Our target is the YfcL protein from Agaribacter, or possibly one domain of it: MILKPPFEQYLQDKEAFLDGFIDAGSEQELFAASYIHGHLSLVAANVFGLAETDTNGDVNAKYIERFTAELTTSIDDAINDKELLGDDINDVKDMLKRMFLK

Our starting binder is a nanobody of 126 residues: EVQLQASGGGLVQAGGSLRLSCAASGRTSSIILWAWFRQAPGKEREFVTAILSPLSLTSYTDSVKGRFTISRDNAKNTVYLEMNSLKPEDTAVYYCATSSSLTGDGVPDESLYDYWGQGTQVTVSS

Predicted structure:
Amino acid sequence: MILKPPFEQYLQDKEAFLDGFIDAGSEQELFAASYIHGHLSLVAANVFGLAETDTNGDVNAKYIERFTAELTTSIDDAINDKELLGDDINDVKDMLKRMFLK
Amino acid sequence: EVQLQASGGGLVQAGGSLRLSCAASGRTSSIILWAWFRQAPGKEREFVTAILSPLSLTSYTDSVKGRFTISRDNAKNTVYLEMNSLKPEDTAVYYCATSSSLTGDGVPDESLYDYWGQGTQVTVSS
């Protein structure tokens, strides 16, 4: 599998952000980061599969767009399906804000 | 291509309220981030607020927190800015902007946004 360097670096930066809570996070932060990391791993695998079959040139923005859309949709689906409930929703949304919105 | 139309500005007394709208048309299915910026006379344009779809995650600059609320209507490809407790320092041209990506590290960065509306004037008298 060949990963596009800017997309790979983008993904690694987001994973490093989440991994930072393993050692130093509150219980709520560790839960939220671990939850998001689970969704991220599945979404990343799907996006990498698409990149493997894509013969077009400079496509890093395309895969970053696809990754962020699929990640946010995957978590939204889990909330709508009631797999994530109550204060856990707020904890995950707060972590996503920190991850993507500054 | 996306076209953005901002509206709802006007003249209002301090303490008053206004609601701005930003309607998108064209290739709107790729929009994941909506933002409002503002530019006061003689100042640089500054970030006000953003909303990330579909989760409706919001970010606000400190000076508007608790007074301004951004929201989105999926069915109409429109975002709103509800502005309450307005102050003379809120006087500015308000611009809406959109992005199809989160490739930058900060939503306040103007270079993240692909498309911009023409702006709508908000004037708050003391």

The site is mostly helical. It takes in the target's Tyr10, a stretch from Ile64 to Ile79 and another from Lys93 to Phe100, followed by the loop residues Leu101 and Lys102. The nanobody's CDR2 lies against the target's Thr72, Asp76, Lys93, Leu96, Lys97 and Leu101, while CDR3 reaches Tyr10, Ile64, Glu65, Thr68, Phe100 and Leu101.

I number each chain sequentially, without an antibody scheme. Every structure and binding effect I describe is predicted, and none is measured. Each trial mutates the best design so far, which I call the parent, and is judged against it.

We begin with Ser59Ile in CDR2, where the serine rests against the target's Leu101. The complex bearing Ser59Ile is predicted to be about as tight as the parent's, so we keep the serine. Isoleucine touches the same leucine, and the binder's Leu55 gains a backbone hydrogen bond to the target's Lys93, but apparently neither adds much.

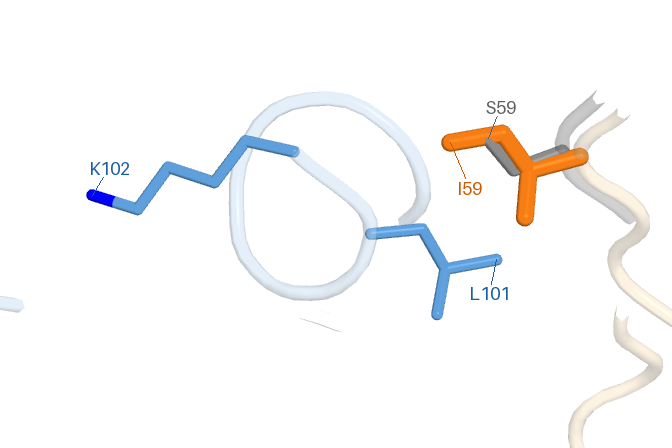
Ser59Ile is shown with the old side chain in gray, the new one in orange, and the target's Leu101 and Lys102 in blue. Throughout, dashed lines are the polar contacts of just the one model drawn; the text follows the consensus of the predictions, so the two can differ.

Ser59Gly removes that same side chain from beside the target's Leu101. Predicted affinity for this variant goes down. It has no reliable modelled arrangement, so I can only infer that the lost contact, or the extra backbone freedom of glycine, is costly.

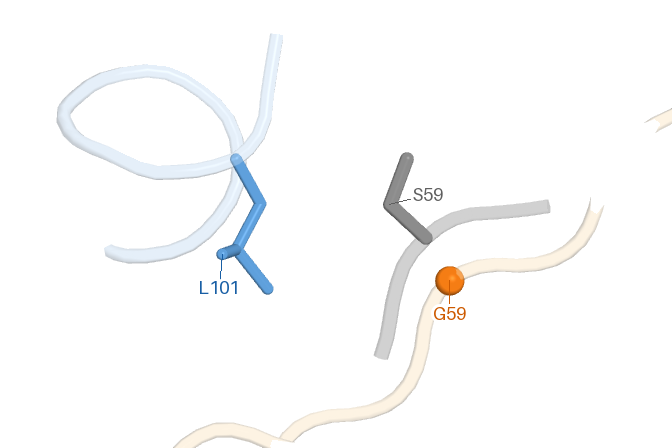
Ser59Gly is shown beside the target's Leu101.

Next is Leu57Glu, at a CDR2 leucine lying against the target's Lys93, Leu96 and Lys97. This variant is expected to bind far less tightly than the parent, and its placement is uncertain. You might think two lysines would welcome an acid, but lysine has a long hydrocarbon stem. Together with Leu96, those stems probably form a greasy patch that suits a carboxylate poorly.

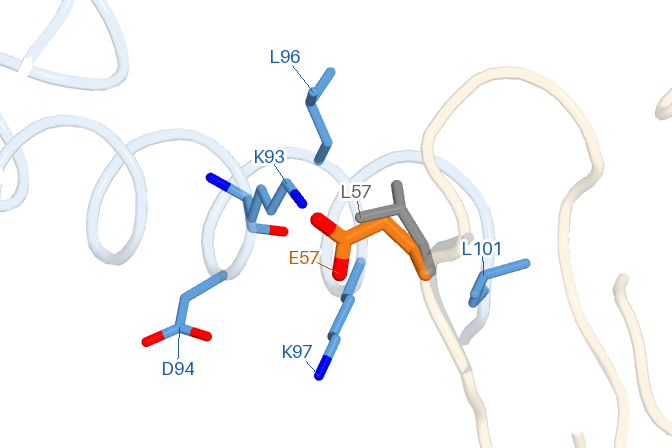
Leu57Glu is overlaid on the parent's pose, near the target's Lys93, Leu96 and Lys97.

Leu55Ala shortens another CDR2 leucine, which touches the target's Thr72 and Asp76. Under Leu55Ala, computed affinity falls sharply. No dependable structure emerges, but a lone methyl group is probably too short to cover the helix surface that leucine buries.

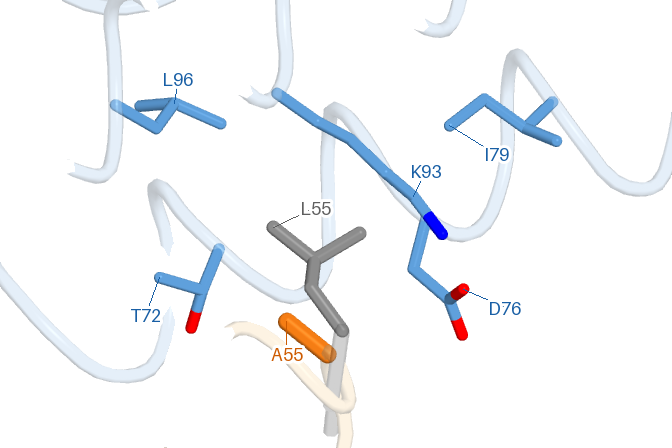
Leu55Ala is overlaid on the parent's pose, near the target's Thr72, Asp76 and Ile79.

Over in CDR3, we try Leu102Lys. This leucine sits against the target's Thr68 and Phe100, and its backbone hydrogen-bonds to Tyr10. Once lysine is introduced, the nanobody becomes a weaker binder in the prediction. Its new contacts are unclear, though a likely penalty is the cost of stripping water from a charge in a largely nonpolar spot.

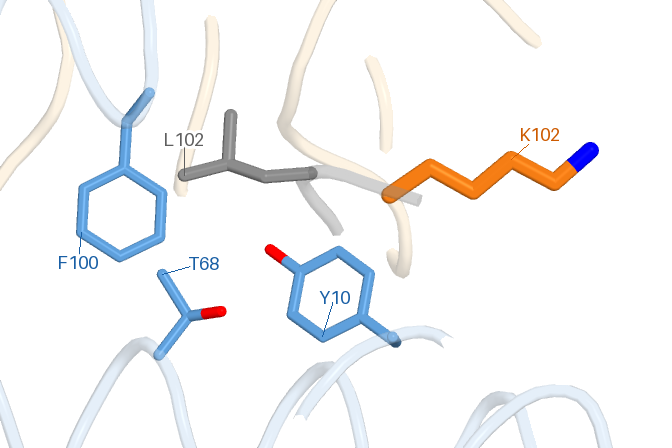
Leu102Lys is shown with the target's Tyr10, Thr68 and Phe100.

Leu55Phe puts an aromatic ring where leucine meets the target's Thr72 and Asp76. Carrying Leu55Phe, the modelled complex appears less stable than the parent's, and its geometry is in doubt. Taken with alanine, this suggests that being nonpolar is not enough here, and that size and shape matter too.

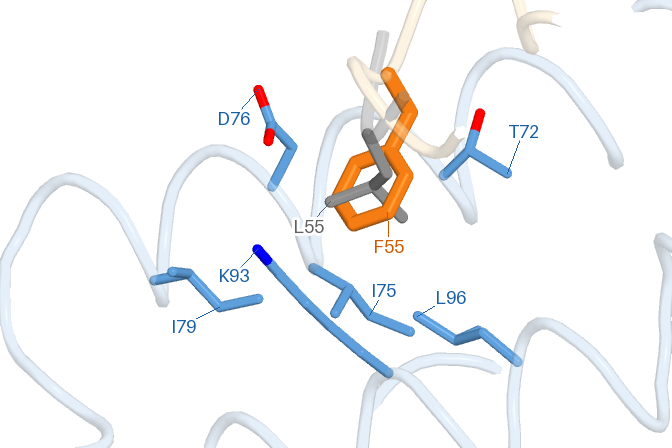
Leu55Phe is shown among the target's Thr72, Ile75, Asp76 and Ile79.

Leu57Ile moves the branch point of the side chain that touches the target's Lys93, Leu96 and Lys97. The complex bearing Leu57Ile is predicted to be tighter, and this design becomes the parent. Isoleucine keeps those partners and also reaches the target's Leu101. Backbone hydrogen bonds appear from the binder's Leu55 to the target's Lys93, and from the binder's Thr58 to the target's Lys97. Branching closer to the backbone may steady this part of CDR2 while preserving the nonpolar character that glutamate lacks.

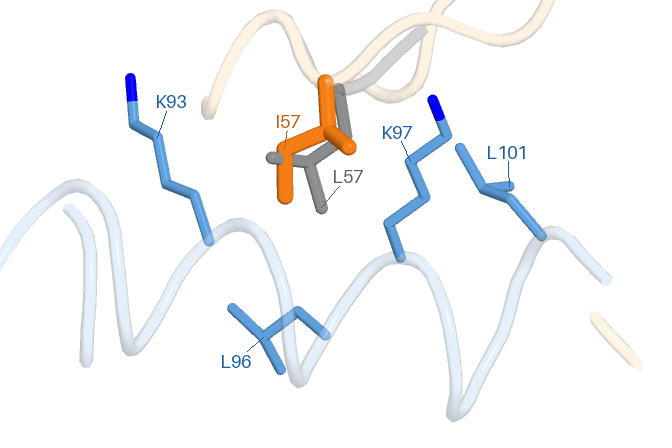
Leu57Ile is shown with the target's Lys93, Leu96, Lys97 and Leu101.

Pro54Leu replaces a CDR2 proline that leans on the target's Thr72 and Asp76. Predicted affinity goes down. The new leucine touches the target's Thr72, Ile75 and Leu96, but its neighbour in the binder, Leu55, gives up the target's Thr72, Ile75 and Asp76 for Ile79. The larger residue seems to push that neighbour out of place, and the loop may also miss the stiffness of proline.

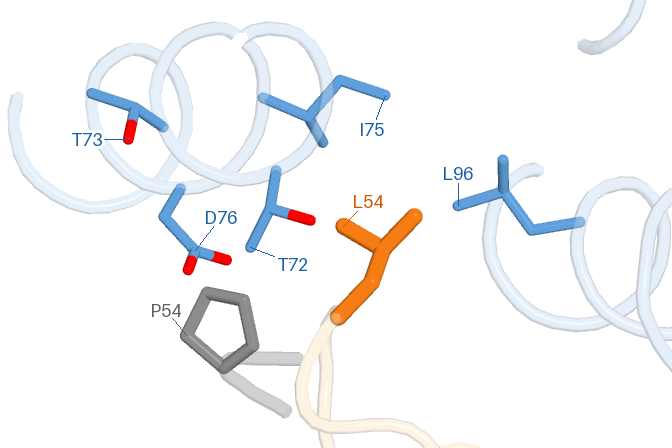
Pro54Leu is shown with the target's Thr72, Ile75, Asp76 and Leu96.

Now consider Ser100Arg in CDR3, where the serine touches the target's Glu65 and hydrogen-bonds to it. By prediction, this variant should bind more tightly than the parent, and we carry it forward. Arginine still lies against Glu65 and now forms a salt bridge with it. Pairing that acid with a full positive charge is the likely source of the gain.

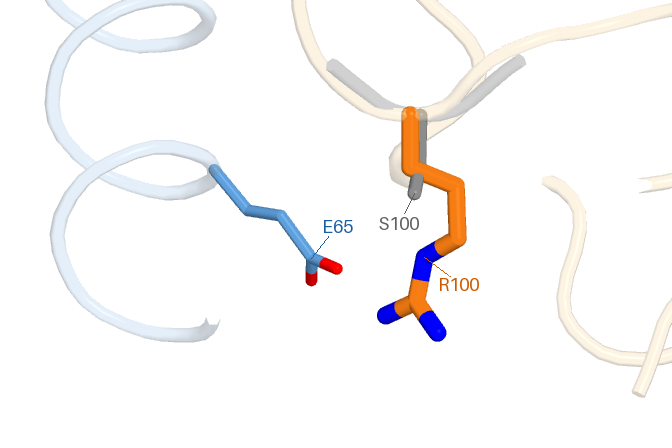
Ser100Arg is shown with the target's Glu65.

Leu52Phe enlarges a CDR2 residue in contact with the target's Leu101. Under this mutation, computed affinity drops steeply. The ring keeps Leu101 and adds the target's Thr72, so the contacts alone do not explain the loss. Perhaps its bulk strains the surrounding loops.

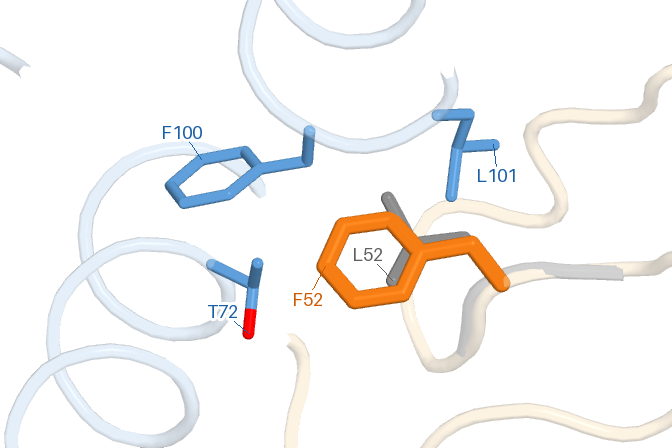
Leu52Phe is shown with the target's Thr72, Phe100 and Leu101.

Leu102Pro changes the CDR3 leucine that meets the target's Thr68 and Phe100 and bonds through its backbone to Tyr10. Once proline is in place, we have a far weaker predicted binder. Yet all those contacts survive, and the binder's Leu52 even picks up the target's Phe100. The contacts offer no explanation, though proline may fill the space less fully or constrain the loop awkwardly.

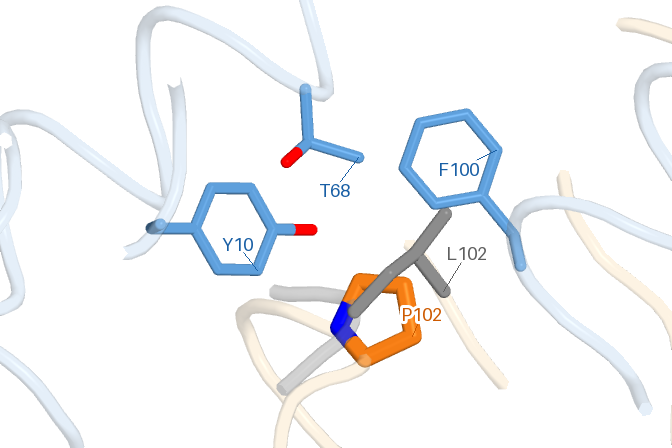
Leu102Pro is shown with the target's Tyr10, Thr68 and Phe100.

Leu102Glu brings an acid to that same position against the target's Thr68 and Phe100. Carrying glutamate, the modelled complex appears much less stable than the parent's, with no well-defined binding mode. Both signs of charge now fare badly here, which points to a need for nonpolar packing.

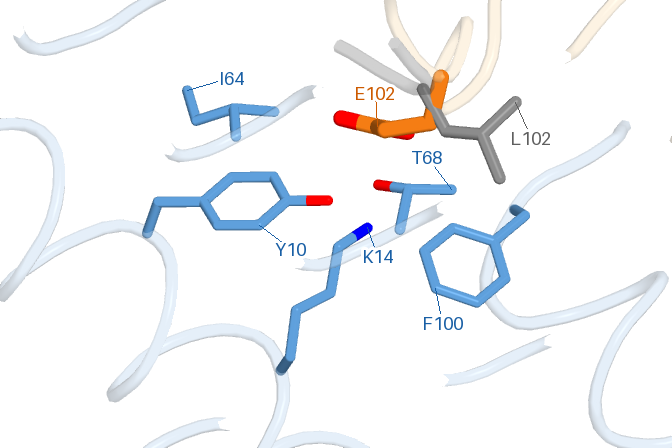
Leu102Glu is shown with the target's Tyr10, Lys14, Ile64, Thr68 and Phe100.

Back in CDR2, we try Leu55His. In the current parent, this leucine touches the target's Thr72, Ile75 and Asp76 and makes a backbone hydrogen bond to Lys93. The complex bearing Leu55His is predicted to be far looser. The histidine cannot be placed with confidence, but a flat, polar ring plausibly matches neither the shape nor the chemistry that leucine supplies.

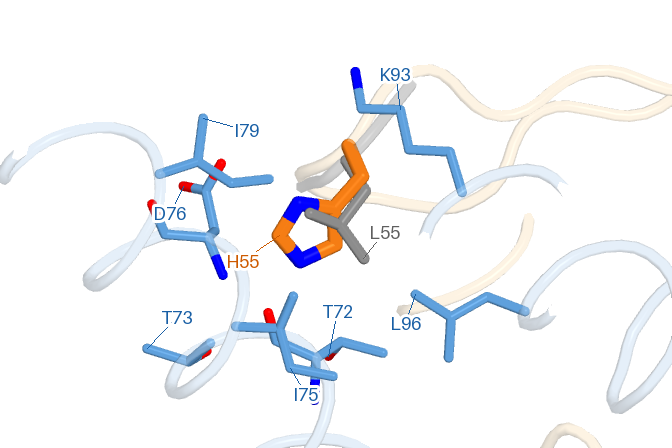
Leu55His is overlaid on the parent's pose, near the target's Thr72, Ile75, Asp76 and Lys93.

Ile57Gln puts a neutral amide where isoleucine contacts the target's Lys93, Leu96, Lys97 and Leu101. Predicted affinity goes down a long way, and the structure is too uncertain to read. Since glutamine suffers as glutamate does, the trouble probably extends beyond charge to polarity in general.

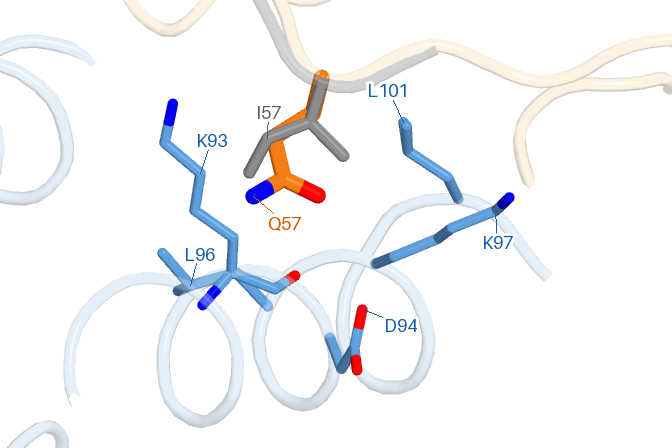
Ile57Gln is overlaid on the parent's pose, near the target's Lys93, Leu96, Lys97 and Leu101.

Ser56Asp alters a CDR2 serine that has no consistent contact with the target. This variant is expected to bind more tightly, and it becomes the parent. The aspartate has no steady partner either, so direct contacts cannot account for the gain. It might favor a useful loop shape, or feel a longer-range attraction to the target's Lys93 and Lys97, but both ideas are conjecture.

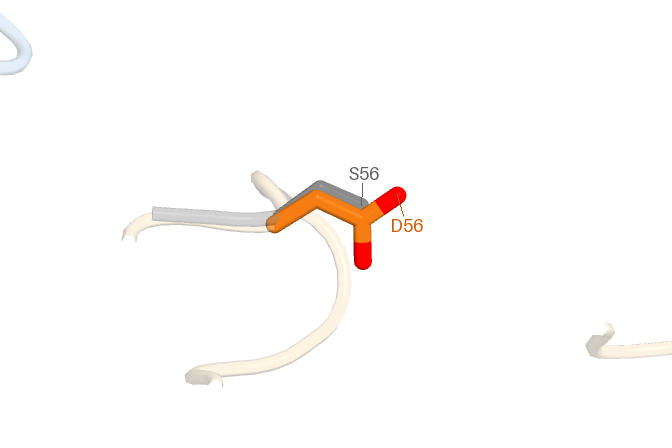
Ser56Asp is shown with no target residue close enough to draw.

Leu102Phe offers a larger hydrophobic group where leucine touches the target's Thr68 and Phe100 and makes its backbone bond to Tyr10. Under Leu102Phe, predicted affinity falls heavily. The ring keeps both packing partners and reaches the target's Leu101, but the backbone bond switches from Tyr10 to Thr68.

The effects spread across the interface. The binder's Ser59 gains a hydrogen bond to the backbone of the target's Leu101, and the binder's Ser101 gains one to the target's Glu65, which the binder's Thr103 now touches. Meanwhile the binder's Ile32, Leu52 and Arg100 lose their packing against the target's Thr68, Leu101 and Glu65, respectively. My reading is that the ring forces a rearrangement whose new contacts do not repay the old ones.

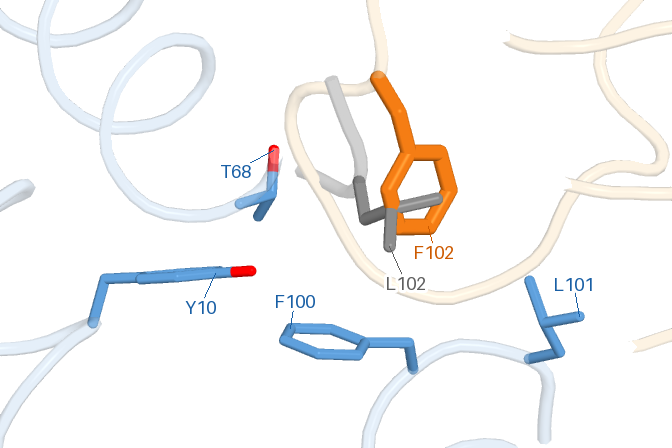
Leu102Phe is shown with the target's Tyr10, Thr68, Phe100 and Leu101.

Ser59Gly comes up again in the current parent, whose serine still rests on the target's Leu101. Once glycine is introduced, the nanobody is predicted to become a much weaker binder. Glycine only grazes the target's Lys97 and Leu101. The binder's Leu52 also loses that leucine, and its Val107 loses a backbone-to-backbone hydrogen bond with the target's Lys102. This small serine may therefore help hold several contacts around the target's loop.

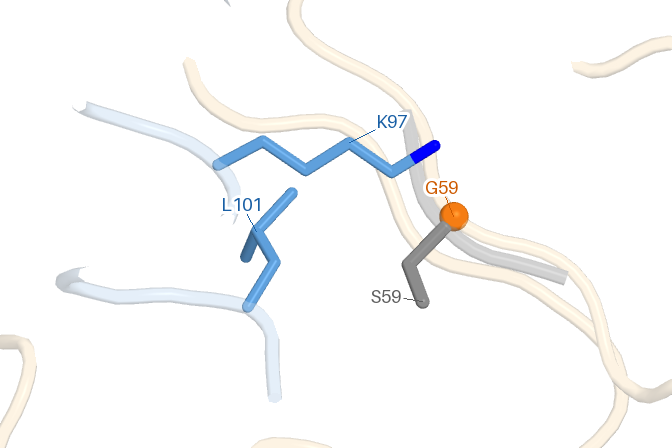
Ser59Gly is shown with the target's Lys97 and Leu101.

The best design overall is Ser56Asp+Leu57Ile+Ser100Arg. Its predicted binding is far better than that of the starting nanobody, and its interface is modelled with confidence.

Here is its sequence: EVQLQASGGGLVQAGGSLRLSCAASGRTSSIILWAWFRQAPGKEREFVTAILSPLDITSYTDSVKGRFTISRDNAKNTVYLEMNSLKPEDTAVYYCATSRSLTGDGVPDESLYDYWGQGTQVTVSS

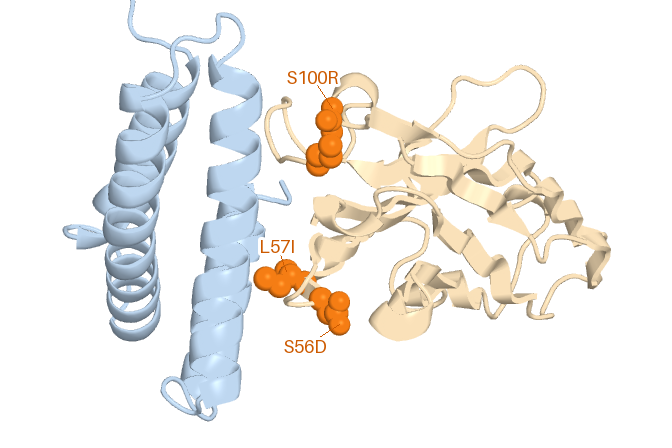
The whole final complex is shown with the target in pale blue, the binder in pale orange, and the side chains of Ser56Asp+Leu57Ile+Ser100Arg as orange spheres.

So what does this target want from a binder? The predictions favor closely fitted aliphatic side chains at the heart of the interface. In CDR2, that means Leu52 against the target's Leu101, Pro54 and Leu55 against its Thr72 and Asp76, and Ile57 across its Lys93, Leu96, Lys97 and Leu101. In CDR3, it means Leu102 against the target's Thr68 and Phe100. Backbone hydrogen bonds to the target's Tyr10, Lys93, Lys97 and Lys102 accompany this packing, and binder position 59 seems to need a side chain, with serine and isoleucine doing about equally well where they are compared.

Charge is favored at particular places on the binder: arginine at 100, facing the target's Glu65, and aspartate at 56, with no steady partner. The predictions argue against charged or polar replacements at binder positions 55, 57 and 102, and against aromatic rings at 52, 55 and 102. They also discourage trimming 55 to alanine or 59 to glycine, swapping Pro54 for leucine, and putting proline at 102. On this surface, they favor a side chain that fits over one that merely touches more of the target.